# Mutating a minibinder against a Bacteroidales peptidyl-prolyl cis-trans isomerase

The binder covers a mixed surface on this Bacteroidales peptidyl-prolyl cis-trans isomerase: strands with nonpolar side chains and accessible backbone groups, a short helix, and neighbouring loops. The 68-residue minibinder meets it mainly through helices 1 and 3.

Target: MSKKTEYLQKNADFLAALRKEEDIKELPCGVFYRIVAEGKGVSRQPNIRSVVSVHYTGTLINGRIFDDTRRIKCPAAFRLKDVITGWQIALPRMHVGDRWIIYIPSEAGYGKRAIGQIPGNSTLIFDVELLSIA

Starting binder: DEEEVRELLMRVQRALRTNDVEGFRRAVKELKRALKRSDPEYVREVLRHVENFVRGPHRGPFRRAFEQ

Structure prediction before any mutation:
């Protein structure tokens, strides 16, 4: 089995196993999430045109961290219309103060192309805290 | 210091959002100077974070500015 085929299978197996977990919720396009914490008393949600401020840690299924705003101690700001499909699906359902783990299949992420330290066909795992909406 | 790095990172992010390659170039140059006395592992993490924003399609000019 080639390295590419083996990696594809590992990512597929990961998502199949994830689907069976009780605390996992499913969104369109094969995106899953798990709630880590919910915001208190404030119910603002972003929309596709919002600029959001987030802390996040991004990892691959093997545990490799490819980005971590918490380690650099600086939140990131994104316009939602410009981010990957998986974030466009998940973040509008979050409220300010929420912290979710979002699981994004490669089809809703970076697809077949390798991007920096992220191999093609990678499931992306984001621990995201929604800090504010600009 | 950390506040200066944070401000420069925010400038980098704004330049990316506004498609401002020259603003990005200046902010990255200032960021690299501010990082000269920082812990090497922290520097690697900051620069990796910025690199992640410039490796996608349509980011050629930003990537070239970052790699200078």
């Amino acid at each position: 089995m080639s390295k590419k085929t083996e990696y594809l299978q590992k990512n597929a197996d990961f998502l199949a196993a994830l689907r069976k977990e009780e605390d996992i919720k499913e969104l369109p396009c094969g995106v899953f999430y798990r709630i880590v914490a919910e915001g208190k008393g404030v119910s603002r949600q972003p929309n596709i045109r919002s600029v959001v401020s987030v802390h996040y840690t991004g990892t691959l299924i093997n545990g490799r961290i490819f980005d971590d705003t918490r380690r650099i101690k600086c939140p990131a700001a994104f316009r939602l219309k410009d981010v990957i499909t998986g974030w466009q699906i998940a973040l509008p359902r979050m409220h300010v103060g929420d912290r979710w783990i979002i699981y994004i299949p490669s089809e809703a992420g970076y697809g077949k192309r390798a991007i920096g330290q992220i191999p093609g066909n990678s499931t992306l795992i984001f621990d995201v805290e929604l800090l504010s909406i600009a | 210091d950390e506040e200066e790095v944070r401000e420069l990172l925010m400038r980098v992010q704004r330049a990316l959002r506004t498609n401002d390659v020259e603003g990005f170039r200046r902010a990255v140059k200032e960021l690299k100077r501010a990082l000269k006395r920082s812990d090497p592992e922290y520097v690697r993490e900051v620069l990796r974070h910025v690199e992640n924003f410039v490796r996608g399609p349509h980011r050629g000019p930003f990537r070239r500015a970052f790699e200078q």

Nothing here is measured; all structures and outcomes are computed predictions. Each trial mutates the incumbent, meaning the best design so far, and mutations always refer to the binder.

## Trial 1: R6F

R6F is predicted to impair binding severely. R6, in helix 1, lies against target C74, and with phenylalanine the binder has no reliable placement. A rigid ring may be a poor substitute for a flexible, polar-tipped chain here.

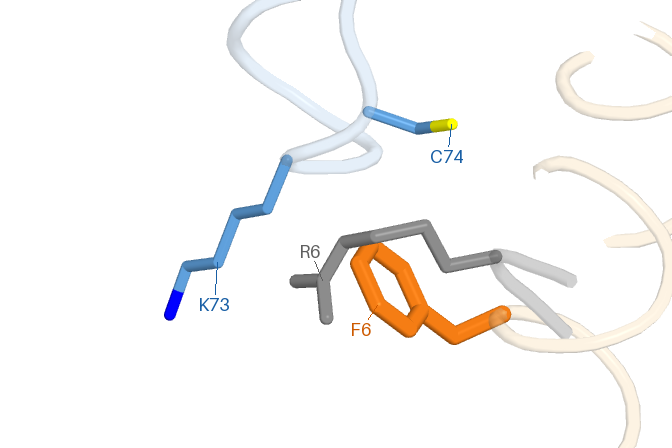
R6F near target K73 and C74, with the old side chain gray, the new one orange and target residues blue. Throughout, dashed lines are the polar contacts of just the one model drawn; a bond that most other predictions lack is treated as absent in the text.

## Trial 2: E45D

Next to the incumbent, the E45D variant is predicted to bind better. E45, in helix 3, leans on target R71 and forms a salt bridge with it, whereas the shorter aspartate only grazes R71 and I72. Losing those contacts doesn't explain the gain. E45D is carried forward.

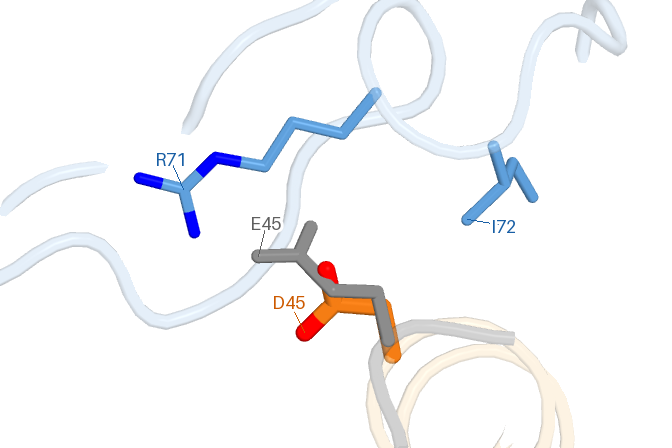
E45D beside target R71 and I72.

## Trial 3: Q13H + R48G + R55E

In this variant, the modelled interaction is weakened. H13 still touches target A76 but lacks glutamine's hydrogen bonds to the P75 and A77 backbone. G48 gives up target Q117, while E55 stays against target I115. Binder R17 picks up contacts with target A77 and F78, apparently too little to compensate. Lost hydrogen bonds or a helix loosened by glycine could be responsible.

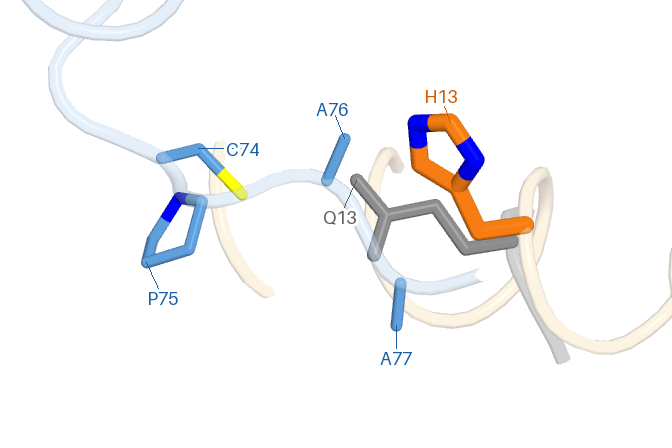
Q13H beside target C74, P75, A76 and A77.

## Trial 4: R6L + F53M

R6L + F53M is expected to impair binding severely. In the incumbent, R6 rests on target C74 and F53, in helix 3, on target F78. The variant cannot be placed with confidence, and the two mutations' effects can't be separated.

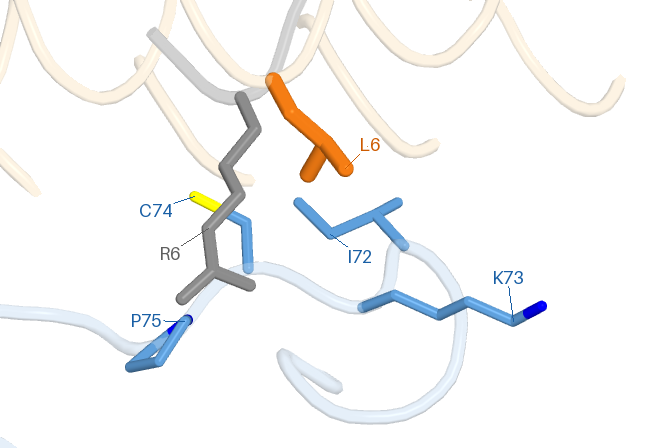
R6L near target I72, K73, C74 and P75.

## Trial 5: L9Y

Compared with the incumbent, L9Y is expected to bind far worse. L9, a helical turn from R6, also sits against target C74. No dependable complex emerges with tyrosine, suggesting limited room for its larger ring.

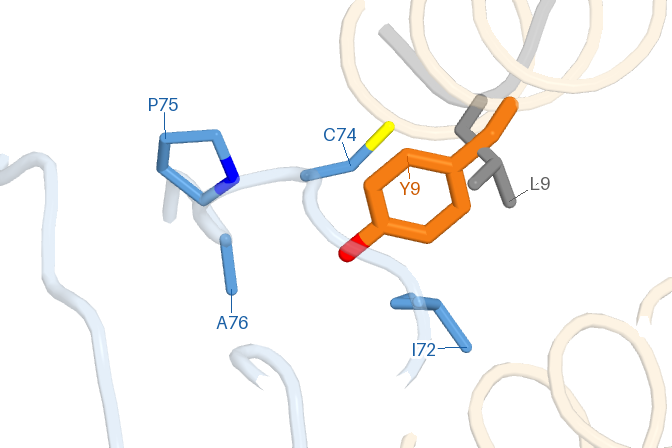
L9Y among target I72, C74, P75 and A76.

## Trial 6: R6E + L9A + D45L

Here the predicted interaction is greatly weakened. Both side chains covering target C74 change, one reversing charge and one shrinking, while leucine replaces an acid near target R71. The binder finds no convincing position, and any of the three could contribute.

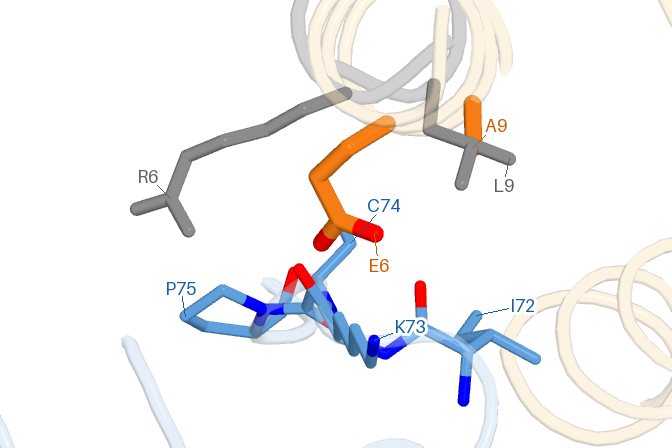
R6E and L9A laid onto the earlier pose, near target I72 through P75.

## Trial 7: V46G

V46G is predicted to cause a large loss of binding. V46 makes a nonpolar contact with target I72, and without it the docking becomes uncertain. Glycine removes that side chain and may also destabilize helix 3.

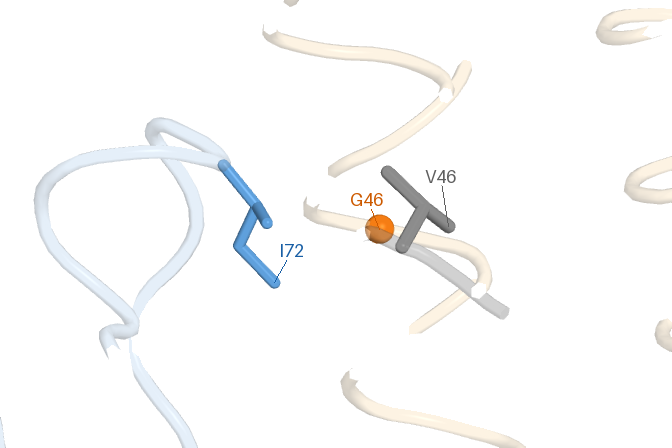
V46G laid onto the earlier pose, beside target I72.

## Trial 8: D45E + N52S

Against the incumbent, this variant is predicted to bind far worse. N52, in helix 3, hydrogen-bonds to target D67 and the F66 backbone; the variant has no trustworthy fit. Since D45E merely restores the starting residue, suspicion falls on serine, which may be too short to reach both partners.

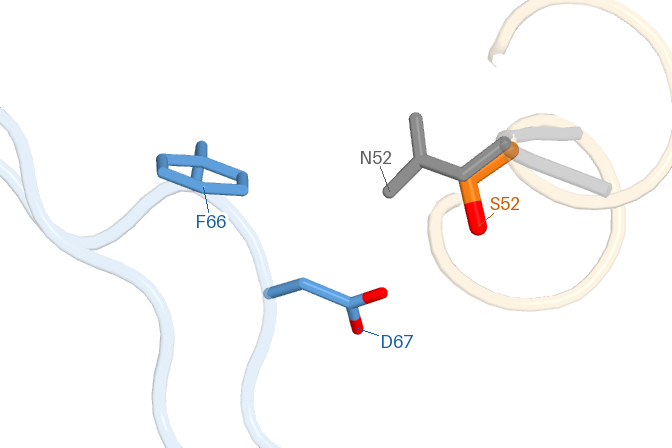
N52S laid onto the earlier pose, beside target F66 and D67.

## Trial 9: E2Y + H49D

With E2Y + H49D, the computed interaction is much weaker. E2 forms a salt bridge with target K73, and H49 hydrogen-bonds to target D67 while touching I72. The variant's placement is unresolved. Tyrosine cannot keep the charge pair, and aspartate could repel D67, but neither is tested alone.

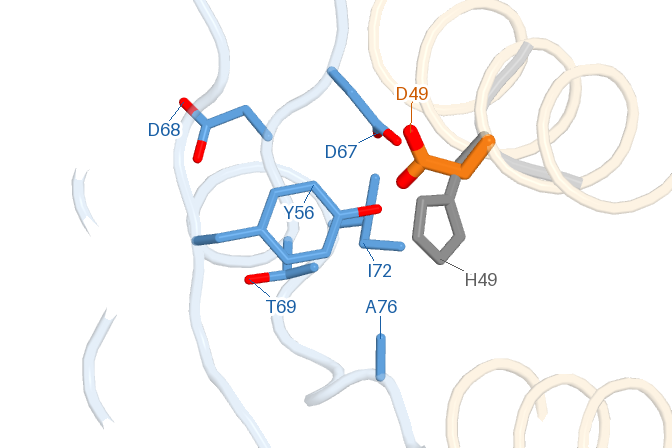
H49D laid onto the earlier pose, near target Y56, D67 and I72.

## Trial 10: Q13H + R17I

Q13H + R17I is predicted to improve binding. In helix 1, H13 keeps the hydrogen bond to the target's A77 backbone, drops the one to P75, and lies against A76 and A77. I17 retains arginine's contacts with target V51 and A77 and adds F78. Better coverage of this nonpolar strand surface is a plausible reason. Both mutations are kept and share the credit.

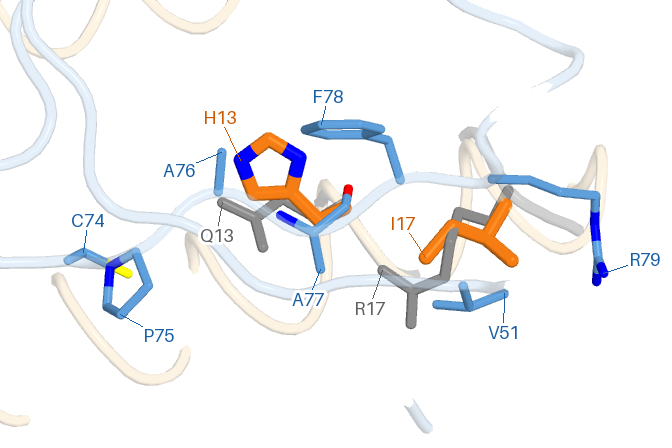
R17I and Q13H over target V51, A76, A77 and F78.

## Trial 11: Y42F

Next to the incumbent, Y42F is predicted to bind about equally well. Removing the hydroxyl from this helix 3 residue costs a hydrogen bond to the target's I72 backbone, but the ring still meets I72, so the bond looks dispensable. The incumbent keeps Y42.

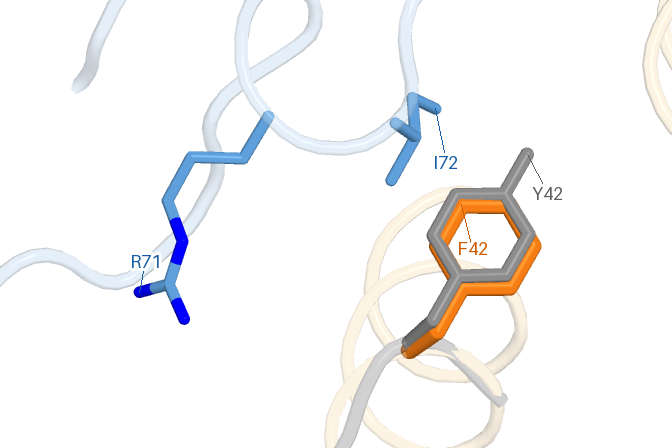
Y42F beside target R71 and I72.

## Trial 12: I17W

In the I17W variant, the modelled interaction is weakened. Tryptophan reaches target V51 and A77 but loses F78, while binder R59 gains a salt bridge to target D82. The bulky indole may fit this patch less neatly than isoleucine.

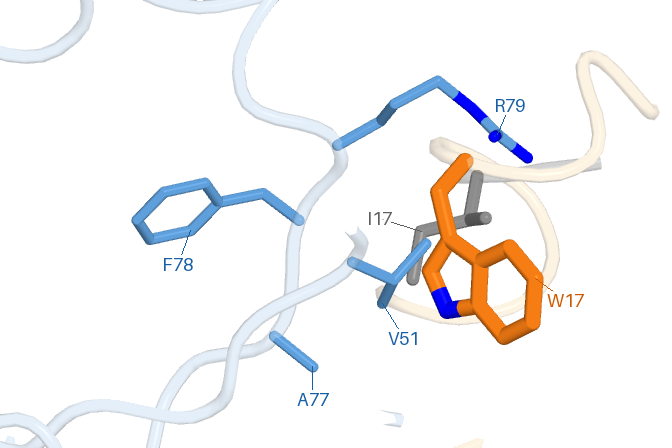
I17W near target V51, A77, F78 and R79.

## Trial 13: K29R + E67G

K29R + E67G is expected to impair binding. These positions, in helices 2 and 4, make no lasting target contact before or after. Yet the binder shifts, separating its R6 from target C74 and its F53 from target A76, which suggests an indirect effect through the fold.

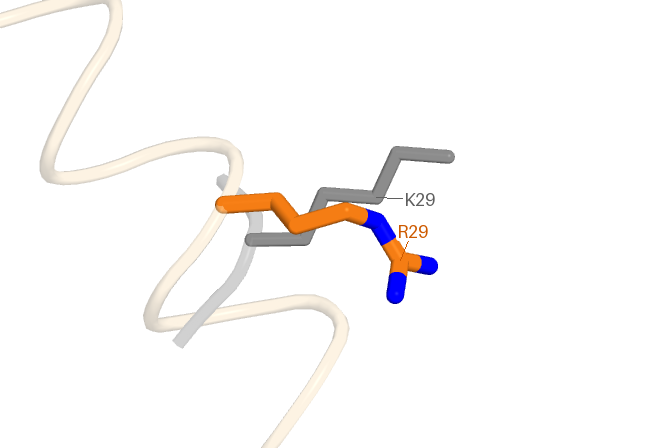
K29R, with no target residue close enough to draw.

## Trial 14: V12A + Y42F + H58Y

This variant is expected to bind far worse than the incumbent. F42 again touches target I72 without the hydrogen bond, a change tolerated alone. That implicates V12A in helix 1, H58Y in a loop, or the combination. Neither position steadily engages the target, so the contacts leave the loss unexplained.

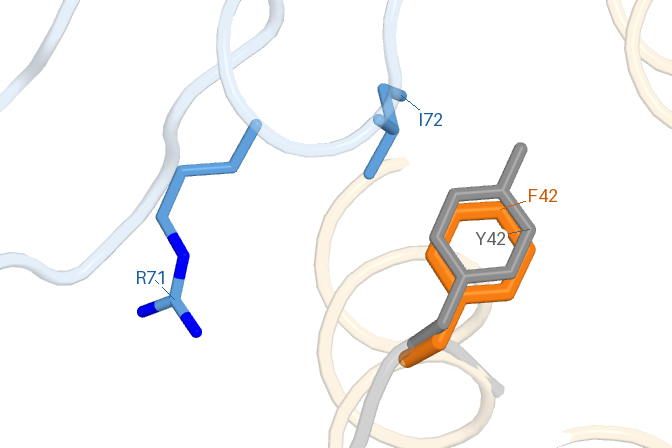
Y42F next to target R71 and I72.

## Trial 15: G23E + E30G + E51S

With these mutations, the predicted interaction is strengthened. Binder positions 23 and 30 lie in helix 2 and position 51 in helix 3, all without consistent target contact before or after. The interface offers no explanation, and no single mutation can be credited. All three join the incumbent.

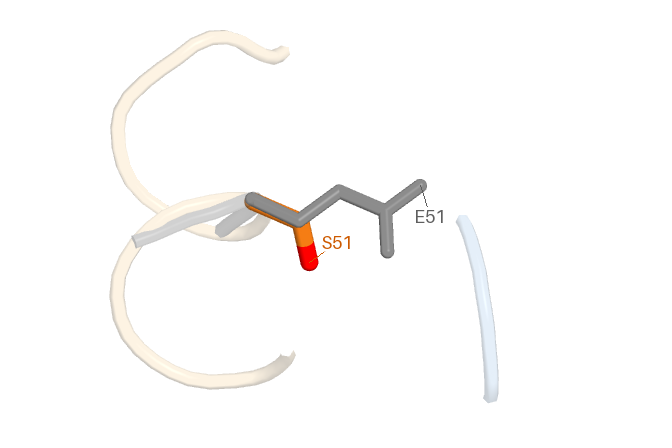
E51S, with no target residue near enough to show.

## Trial 16: R6V + Y42E

R6V + Y42E is predicted to impair binding severely. In this incumbent, R6 hydrogen-bonds to the target's K73 backbone as well as touching C74, and Y42 covers target I72. The variant yields no credible arrangement. Valine lacks arginine's reach and glutamate puts charge beside a nonpolar residue, so either could hurt.

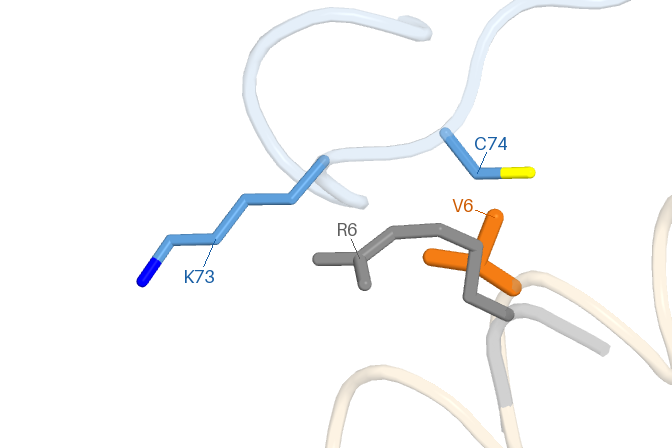
R6V laid onto the earlier pose, near target K73 and C74.

## Trial 17: R55N

R55N is predicted to bind about as well as the incumbent. Both side chains at this loop position rest against target I115, suggesting that the contact needs no positive charge. R55 stays.

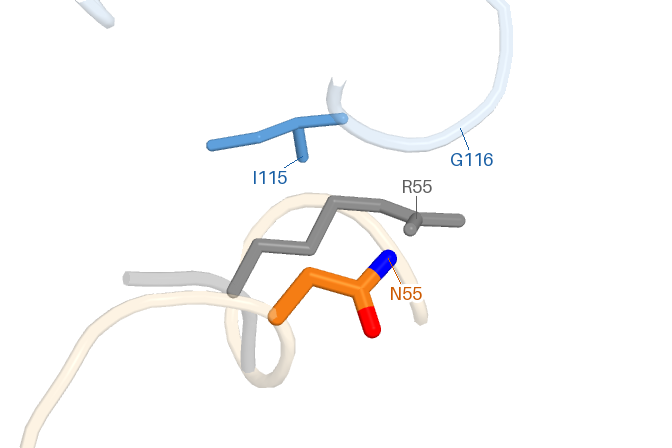
R55N beside target I115 and G116.

## Trial 18: I17Y + F53V

In this variant, the computed interaction is roughly preserved. Y17 keeps target V51 and A77 but loses F78, and V53 keeps target F78 but loses A76. New contacts, from binder H49 to target Y56 and binder N52 to target D67, may compensate. The incumbent stands.

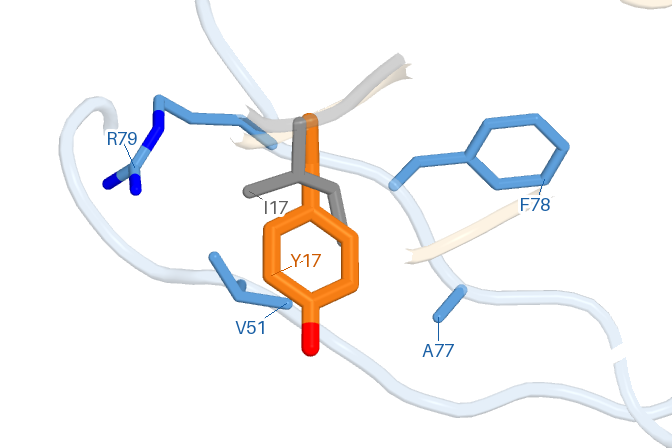
I17Y near target V51, A77, F78 and R79.

## The final design and what the target wants

The best design comes from trial 15 and carries Q13H + R17I + G23E + E30G + E45D + E51S. It is predicted to bind far better than the start, with a confidently modelled interface.

Final binder: DEEEVRELLMRVHRALITNDVEEFRRAVKGLKRALKRSDPEYVRDVLRHVSNFVRGPHRGPFRRAFEQ

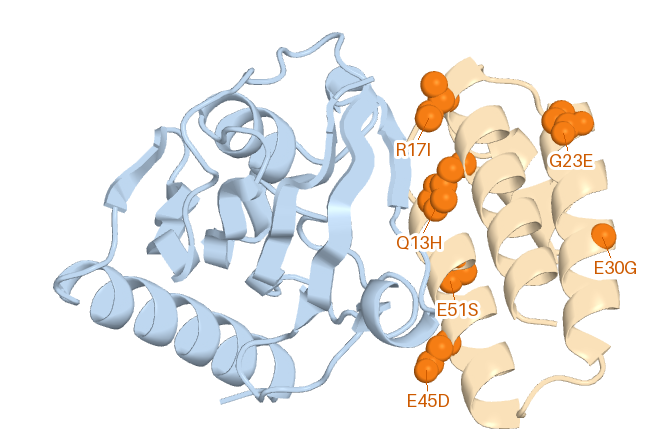
The final complex, with the target pale blue, the binder pale orange and side chains that differ from the start as orange spheres.

On binder helix 1, the predictions favor arginine at 6 and leucine at 9 against target C74, with histidine at 13 and isoleucine at 17 together covering target V51 and A76 through F78. Binder E2 supplies a salt bridge to target K73, though its own worth is untested.

On helix 3, they favor an aromatic ring at 42 and valine at 46 around target I72, and aspartate over glutamate at 45. The polar R48, H49 and N52 supply hydrogen bonds across target F66, D67 and Q117, while a nonpolar residue at 53 meets target F78. The binder's Y42 hydroxyl and R55 charge appear optional.

The predictions argue against replacing R6, since every variant doing so fares far worse, and against tyrosine at 9, tryptophan at 17 and glycine at 46. Serine at 52 and, less certainly, an acid at 49 also look best avoided. Mutations away from the interface can move predicted binding either way, so don't assume they are neutral.